# Designing a Minibinder for a DUF5666 Protein

An exposed protein surface that mixes aromatic rings with charges poses a chemical problem: a binder must cover the nonpolar parts while satisfying the polar groups it displaces from water. Here that surface belonged to a DUF5666 domain-containing protein from an unclassified Aureimonas, and the binder was a helical protein of 63 residues.

Target sequence: MTTPSQIDVSTLREGDVVTVRGKIIEMGKAGPLVSIDTLNPDPSGAFHHSRLDIVSVEPHPLKVGDRVLRGTSEVNIRAIAGEWAWTTWPNSESGAVSRLSDLVRA

Starting binder: SFSKEDQIAYDNFRSKAESLLKNGASSFEITEKLFGPVEGREFPAKLIDALMAILADVLRRKQ

Predicted structure:
């Protein structure tokens, strides 16, 4: 019996890389056919997370343009230099310097 | 153009960046010494853009 995944999907964000477990469902002439849909073995396009066996996540690093929280304020990253970021309010010509480590994905 | 306070900030940033470059500071040291003192301070985006342009120029010249 395979242990269920412990990934908390509420923490996933656009751009995160996930590893999914698949099952070989057929050995074809061009190699194995793999299903990643736990409920339906036939291959299909994009999948809702509830159909996938996600076994690990690699969160994307922060980049210019990302929406983040600085304390309780939602701000956009305008520039990054080393461990530092400039953030601006979404509709403002004003911003502040923060350490990247103080910013949380929104 | 900048306000008096913003012009002072720009000039100080430029002077410090040039001094750090002249003294052979690493890219890490340059960014830490330039941004640490201004952590949490609010600036107009126009000033931020100008400060980033100074930094980009200094780091390019370091290569």
């Amino acid at each position: 019996m395979t242990t269920p995944s412990q990934i908390d999907v509420s923490t996933l964000r656009e751009g995160d890389v996930v590893t999914v477990r698949g099952k070989i469902i057929e050995m074809g002439k061009a190699g194995p056919l793999v299903s990643i849909d736990t409920l339906n073995p036939d291959p299909s396009g994009a999948f809702h997370h509830s159909r996938l066996d996600i076994v690990s996540v690699e969160p994307h690093p922060l980049k210019v343009g990302d929406r983040v929280l600085r304390g309780t304020s939602e701000v956009n990253i305008r520039a990054i230099a080393g461990e530092w970021a400039w953030t601006t309010w979404p509709n403002s010509e004003s911003g502040a310097v923060s350490r990247l480590s103080d910013l949380v994905r929104a | 153009s900048f306000s008096k306070e913003d012009q002072i900030a720009y000039d100080n940033f430029r002077s410090k960046a040039e001094s750090l470059l002249k003294n052979g500071a690493s890219s890490f040291e340059i960014t830490e010494k330039l941004f640490g003192p201004v952590e949490g301070r609010e600036f107009p985006a126009k000033l931020i853009d100008a400060l980033m342009a100074i930094l980009a120029d200094v780091l390019r010249r370091k290569q």

The site consisted mostly of strands, bearing tryptophans W84 and W86, arginines R78 and R99, and small residues such as A81 and V97. A loop contributed E93 and S94. Below, residues numbered above 63 belong to the target, and all others to the binder.

All structures and outcomes were computed, and none was measured in an assay. Each mutant was built from, and compared with, the leading design at that point, called the reference.

## 1. A45H, D49N, L51E

In helix 3, A45 lay against R78 and E93, D49 formed a salt bridge with R78, and L51 touched W86. The mutant came out far behind in the prediction, with no reliable bound arrangement. Neutralizing D49 and placing a charge beside tryptophan were both plausible causes.

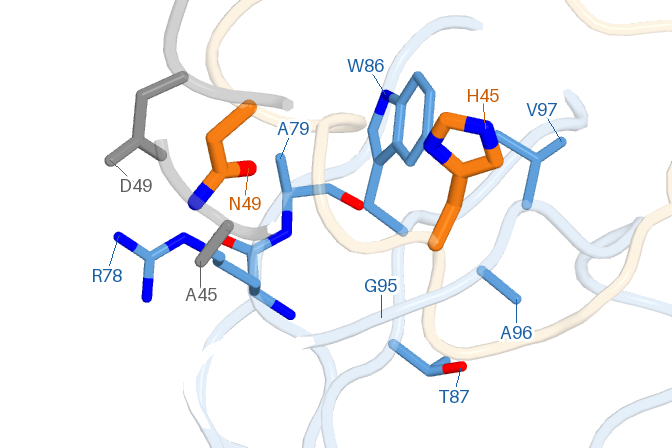
A45H and D49N overlaid on the earlier pose near R78 and W86, with old side chains gray, new ones orange and target residues blue. Dashes in these pictures mark polar contacts in a single prediction; some don't hold up in repeat predictions, and the text doesn't count them.

## 2. G36A, A45I, D57N

G36 in helix 2 grazed W84, A45 had a backbone hydrogen bond to E93, and D57 made no lasting contact. The set was predicted to boost binding greatly and became the reference. A36 rested against W84, while I45 kept the backbone bond and also reached T88 and S94. Added nonpolar contact probably helped, as may alanine's preference for helices, although no substitution was isolated.

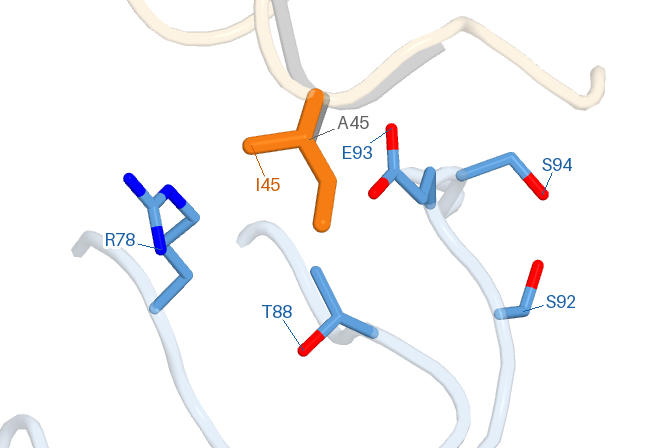
A45I beside R78, T88, E93 and S94.

## 3. V38K

V38 in helix 2 only brushed V97. Lysine was computed to be highly unfavorable. It made equally little contact, and E42 lost its hydrogen bond to S94. A charge may sit poorly beside valine, but the contacts did not account for so large a penalty.

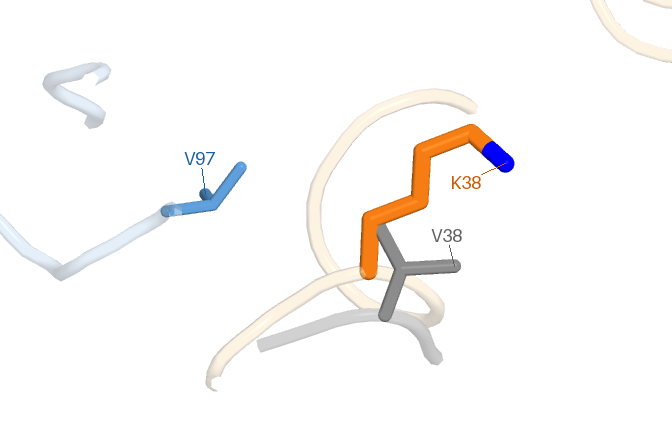
V38K near V97.

## 4. F35M, A36K, E39I

F35 in helix 2 covered W84, W86 and V97. A36 and the loop residue E39 touched W84, with E39 also near the like-charged D102. This combination was predicted to impair binding. Nonpolar contacts persisted, but K36 approached R99 and E32 approached E83, suggesting that new repulsions outweighed the one removed.

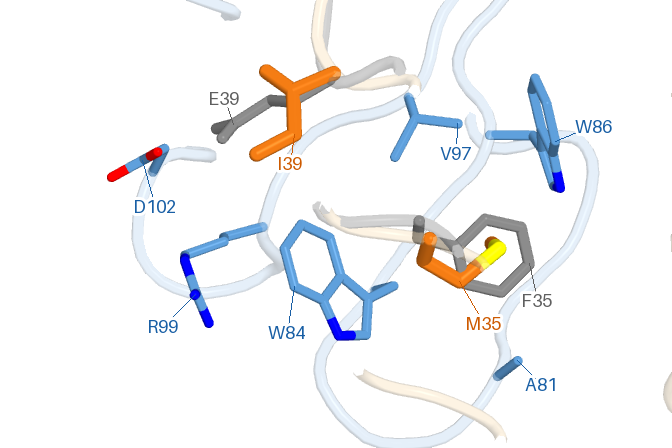
F35M and E39I among W84, W86, V97, R99 and D102.

## 5. F35L

This substitution changed only the phenylalanine spanning W84, W86 and V97. Predicted binding was essentially unchanged, and the reference stayed. Leucine reached the same partners, implying that nonpolar bulk mattered more here than an aromatic ring.

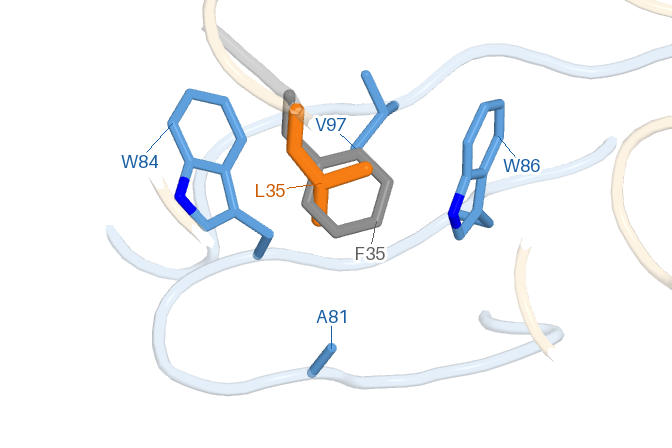
F35L beside W84, W86 and V97.

## 6. E32K, A36V, E39G

All three original residues touched W84, and E32 in helix 2 also hydrogen-bonded to it and paired with R99. The mutant was expected to hurt binding severely. The binder shifted, none of the replacements held a contact, and the backbone bond from G40 to V97 disappeared. Charge reversal near R99 may have contributed, alongside the disturbed packing around W84.

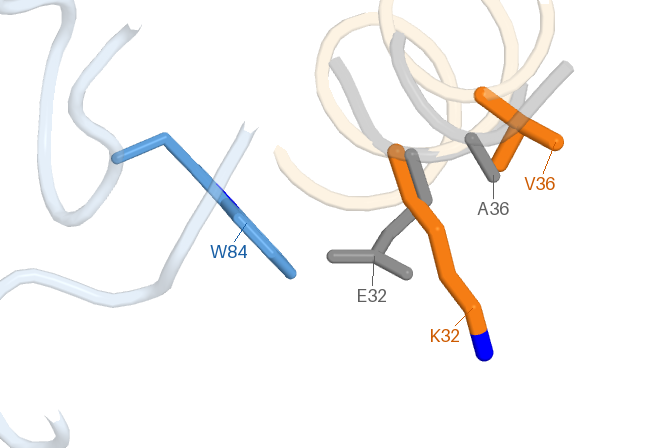
E32K and A36V near W84, with the old binder overlaid on the new pose.

## 7. E39D, R41W, D49L

In the loop, E39 leaned on W84 and R41 skimmed G95, A96 and V97, while D49 paired with R78. The substitutions were predicted to diminish binding sharply, and the binder could not be placed with confidence. Leucine could not supply the salt bridge, but the shorter acid or bulky tryptophan might also have been responsible.

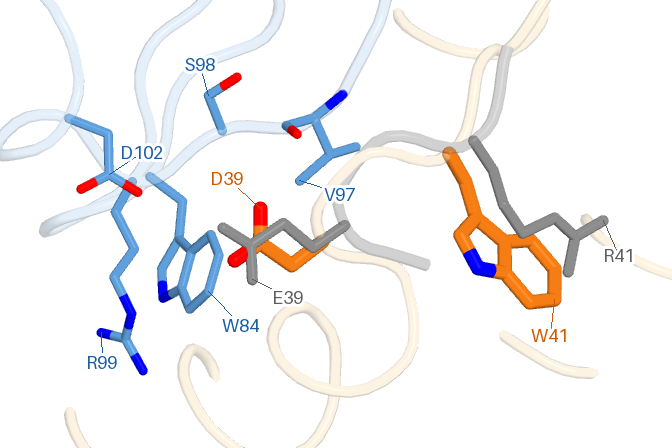
E39D and R41W near W84, V97, R99 and D102.

## 8. L55Y

L55 in helix 3 scarcely reached A81. Tyrosine came out ahead in the prediction and was carried forward. It settled against A81, as did T31, F35 and M52, although F35 lost V97. Alanine's small side chain probably left room for a ring, allowing this edge to fit more closely.

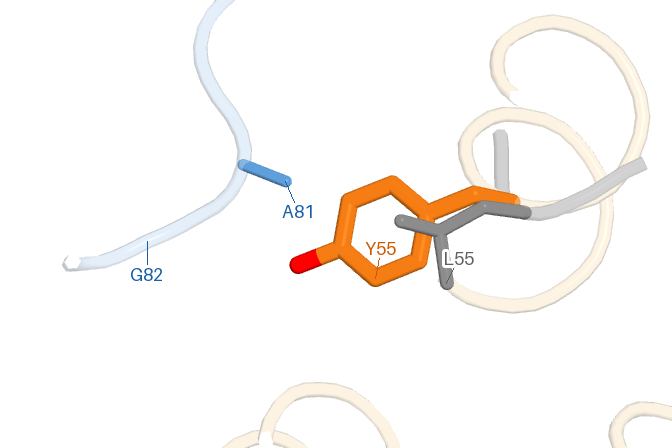
L55Y beside A81 and G82.

## 9. F43L

The loop residue F43 touched W86 and made a backbone hydrogen bond to G95. Leucine was computed to be unfavorable. Both interactions survived, so the contacts left the loss unexplained.

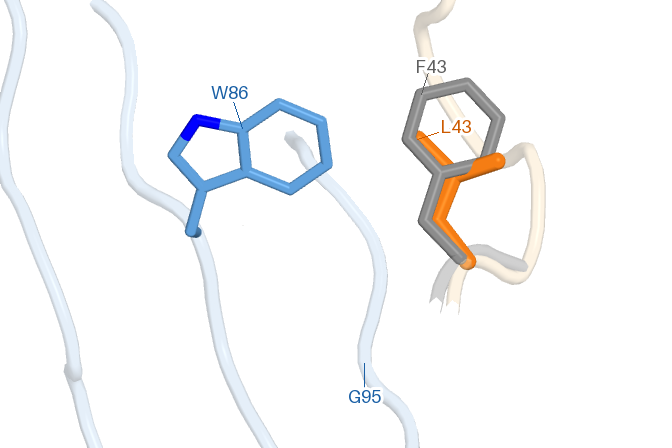
F43L beside W86 and G95.

## 10. E42Q

E42, also in the loop, lay against S94 and hydrogen-bonded to it. The mutant came out about level in the prediction and was not adopted. Glutamine kept the bond and also touched W89, suggesting that the negative charge was dispensable.

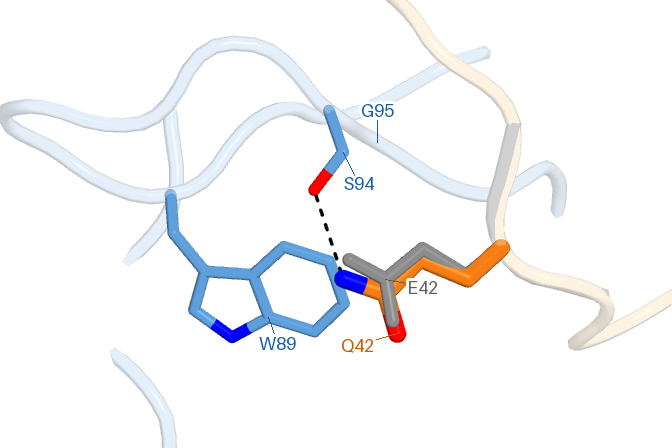
E42Q near W89, S94 and G95.

## 11. F35M, V38Q, I45V, M52I

F35 touched A81 and both strand tryptophans, while V38 grazed W86 and V97. I45 met T88, E93 and S94, and M52 covered A79, A81 and W86. Together the substitutions were predicted to improve binding, giving a new reference.

Q38 hydrogen-bonded to W86, M35 and Q38 contacted V97, and V45 reached R78, although I52 lost A81. F13 and Y55 joined the cluster around W86, E39 replaced E32 as the partner of R99, and E42 released S94. Fuller enclosure of W86 was a plausible explanation, but the credit belonged to the set.

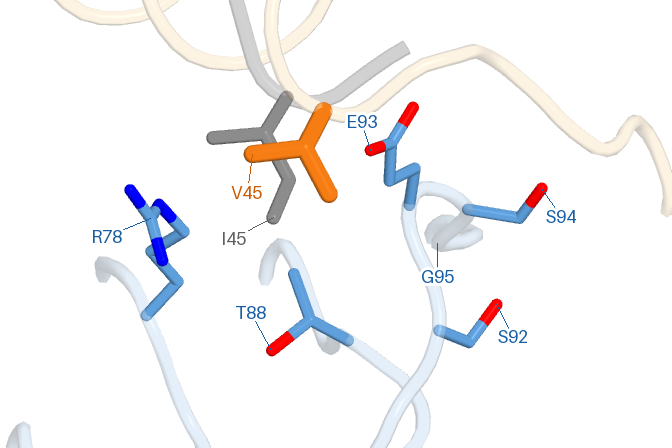
I45V beside R78, T88, E93 and S94.

## 12. E32K, V45T, L51R, Y55F

E32 was bonded to W84, V45 sat between R78 and the E93 loop, and L51 and Y55 bordered W86. The mutant fell far behind in the prediction and had no dependable docking position. New positive charges near the tryptophans, on a surface already bearing arginines, were a possible cause.

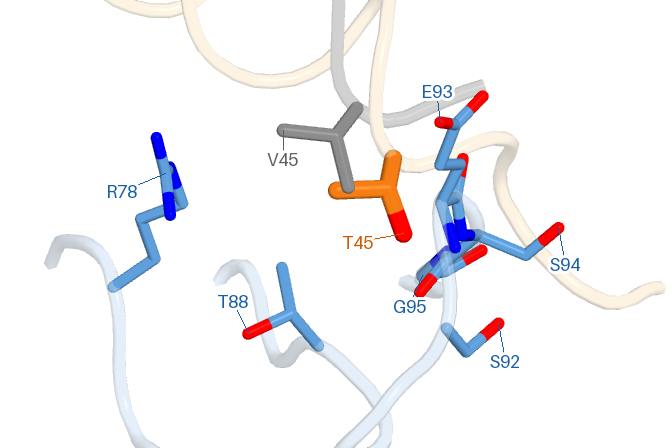
V45T overlaid on the earlier pose near R78, T88 and E93.

## 13. E32D, E39Y, F43M, V45I

E32 bonded to W84, E39 paired with R99, and the backbones of F43 and V45 bonded to G95 and E93. The combination was computed to be roughly neutral, so the reference stood. D32 nearly lost W84, and Q38 lost its bond to W86. However, Y39 lay along W84, S98 and R99 and hydrogen-bonded to D102, while E42 regained S94. Gains apparently offset losses.

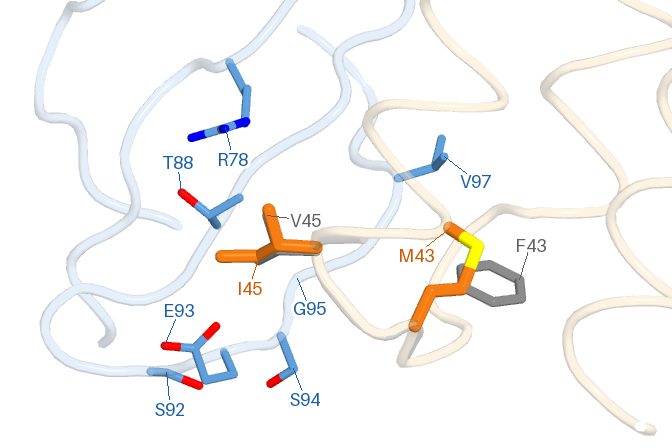
V45I and F43M near T88, E93, S94 and G95.

## 14. T31I, L51F, I52Y, Y55L

T31 and Y55 touched A81, I52 touched A79, and L51, I52 and Y55 all met W86. This set was expected to hurt binding. L55 and M35 lost A81, F13 lost W86, and R99 paired with E32 again in place of E39. Reversing the earlier tyrosine substitution probably contributed, and the new rings evidently did not compensate.

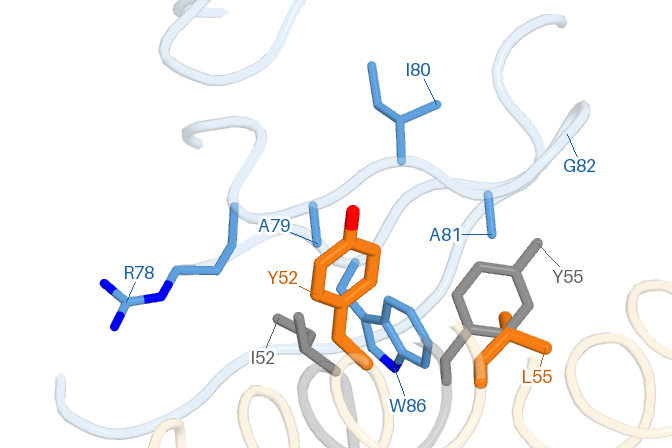
I52Y and Y55L near A79, A81 and W86.

## 15. E32D, F43I, L51A, Y55Q

E32 held W84, F43 bonded to G95 through its backbone, and L51 and Y55 flanked W86. The mutant was computed to be strongly unfavorable, and no convincing complex emerged. Small alanine and polar glutamine may have left too little nonpolar cover for W86.

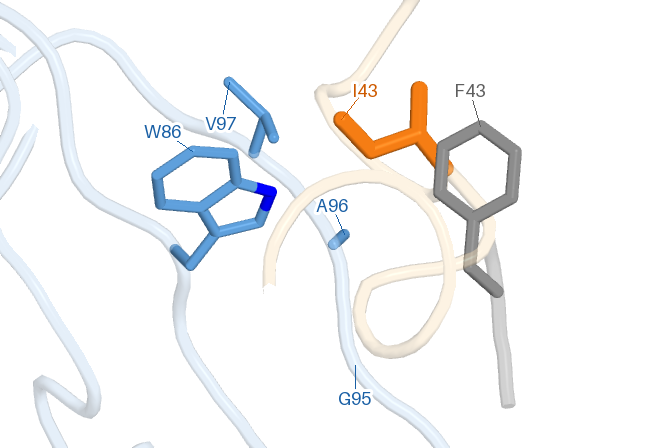
F43I overlaid on the earlier pose near W86 and G95.

## 16. K16L, E32D, R41M

K16 in helix 1 had no persistent target contact, E32 bonded to W84, and R41 lightly touched G95 through V97. The set was predicted to impair binding greatly, leaving the binder's placement uncertain. The contacts offered little explanation, since E32D had been tolerated in mutant 13, albeit with different accompanying changes.

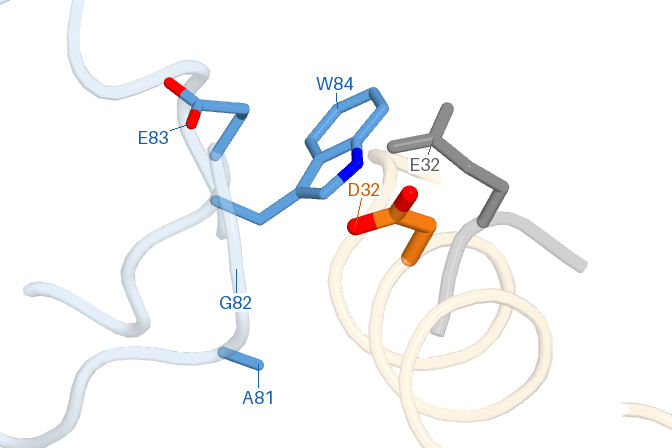
E32D overlaid on the earlier pose near E83 and W84.

## 17. E32K, F43L, D49E

The original residues made polar links to W84, G95 and R78, respectively. The substitutions were predicted to diminish binding markedly. None of the replacements stayed in contact, and Q38 lost its bond to W86. Disturbing several anchors together probably loosened the interface, even though position 49 remained acidic.

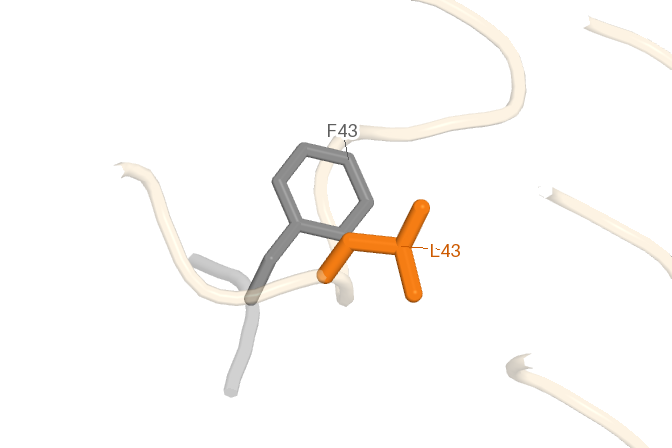
F43L, with the old binder overlaid on the new pose.

## 18. A36W, E42N, P44K, I48Y

A36 rested on W84, E42 and P44 only skimmed the target, and I48 in helix 3 fitted against W86 and G95. The mutant came out far behind in the prediction, without a trustworthy binding mode. Large rings may have crowded positions 36 and 48, although losing proline could also have altered the loop.

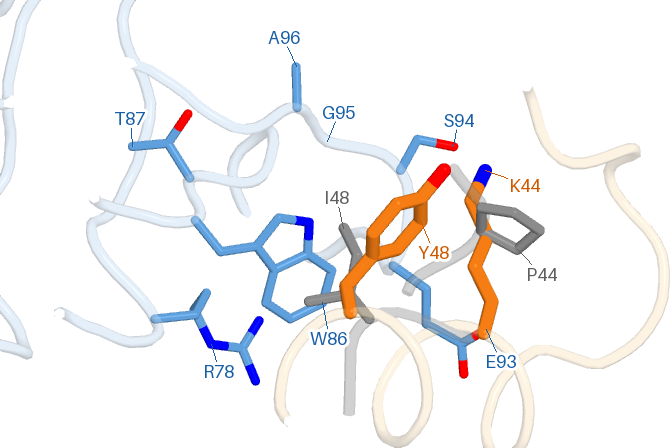
I48Y and P44K near W86, E93, S94 and G95.

## What the target asks of a binder

Mutant 11 was the best design overall, combining its own substitutions with those of mutants 2 and 8. It came out far ahead of the start in the prediction, with a confidently modelled interface.

Final binder: SFSKEDQIAYDNFRSKAESLLKNGASSFEITEKLMAPQEGREFPVKLIDALIAIYANVLRRKQ

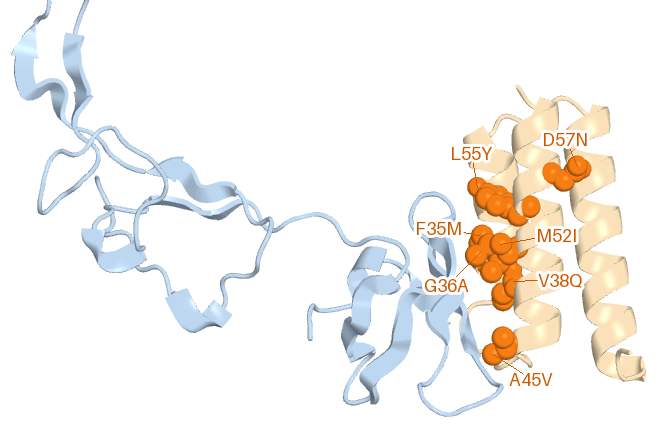
The final complex, with the target pale blue, the binder pale orange and side chains that differ from the start as orange spheres.

The predictions favored a nonpolar shell around target W86, supplied by binder F13, M35, I48, L51 and I52, with tyrosine at 55 extending to A81. Position 35 accepted phenylalanine, leucine or methionine. The leading designs had alanine at 36 against W84 and a branched nonpolar residue at 45 beside T88.

Polar anchors surrounded this core: E32 to W84, Q38 to W86, E39 to R99, D49 to R78, and backbone bonds from 43 and 45 to G95 and E93. Phenylalanine was preferred to leucine at 43, whereas 42 tolerated a neutral amide.

The predictions disfavored lysine at 38. They also went against lysine at 32 or 36, large rings at 36 or 48, charged or small residues at 51, and any replacement tried for D49, although these were seen only in combinations and remained less certain.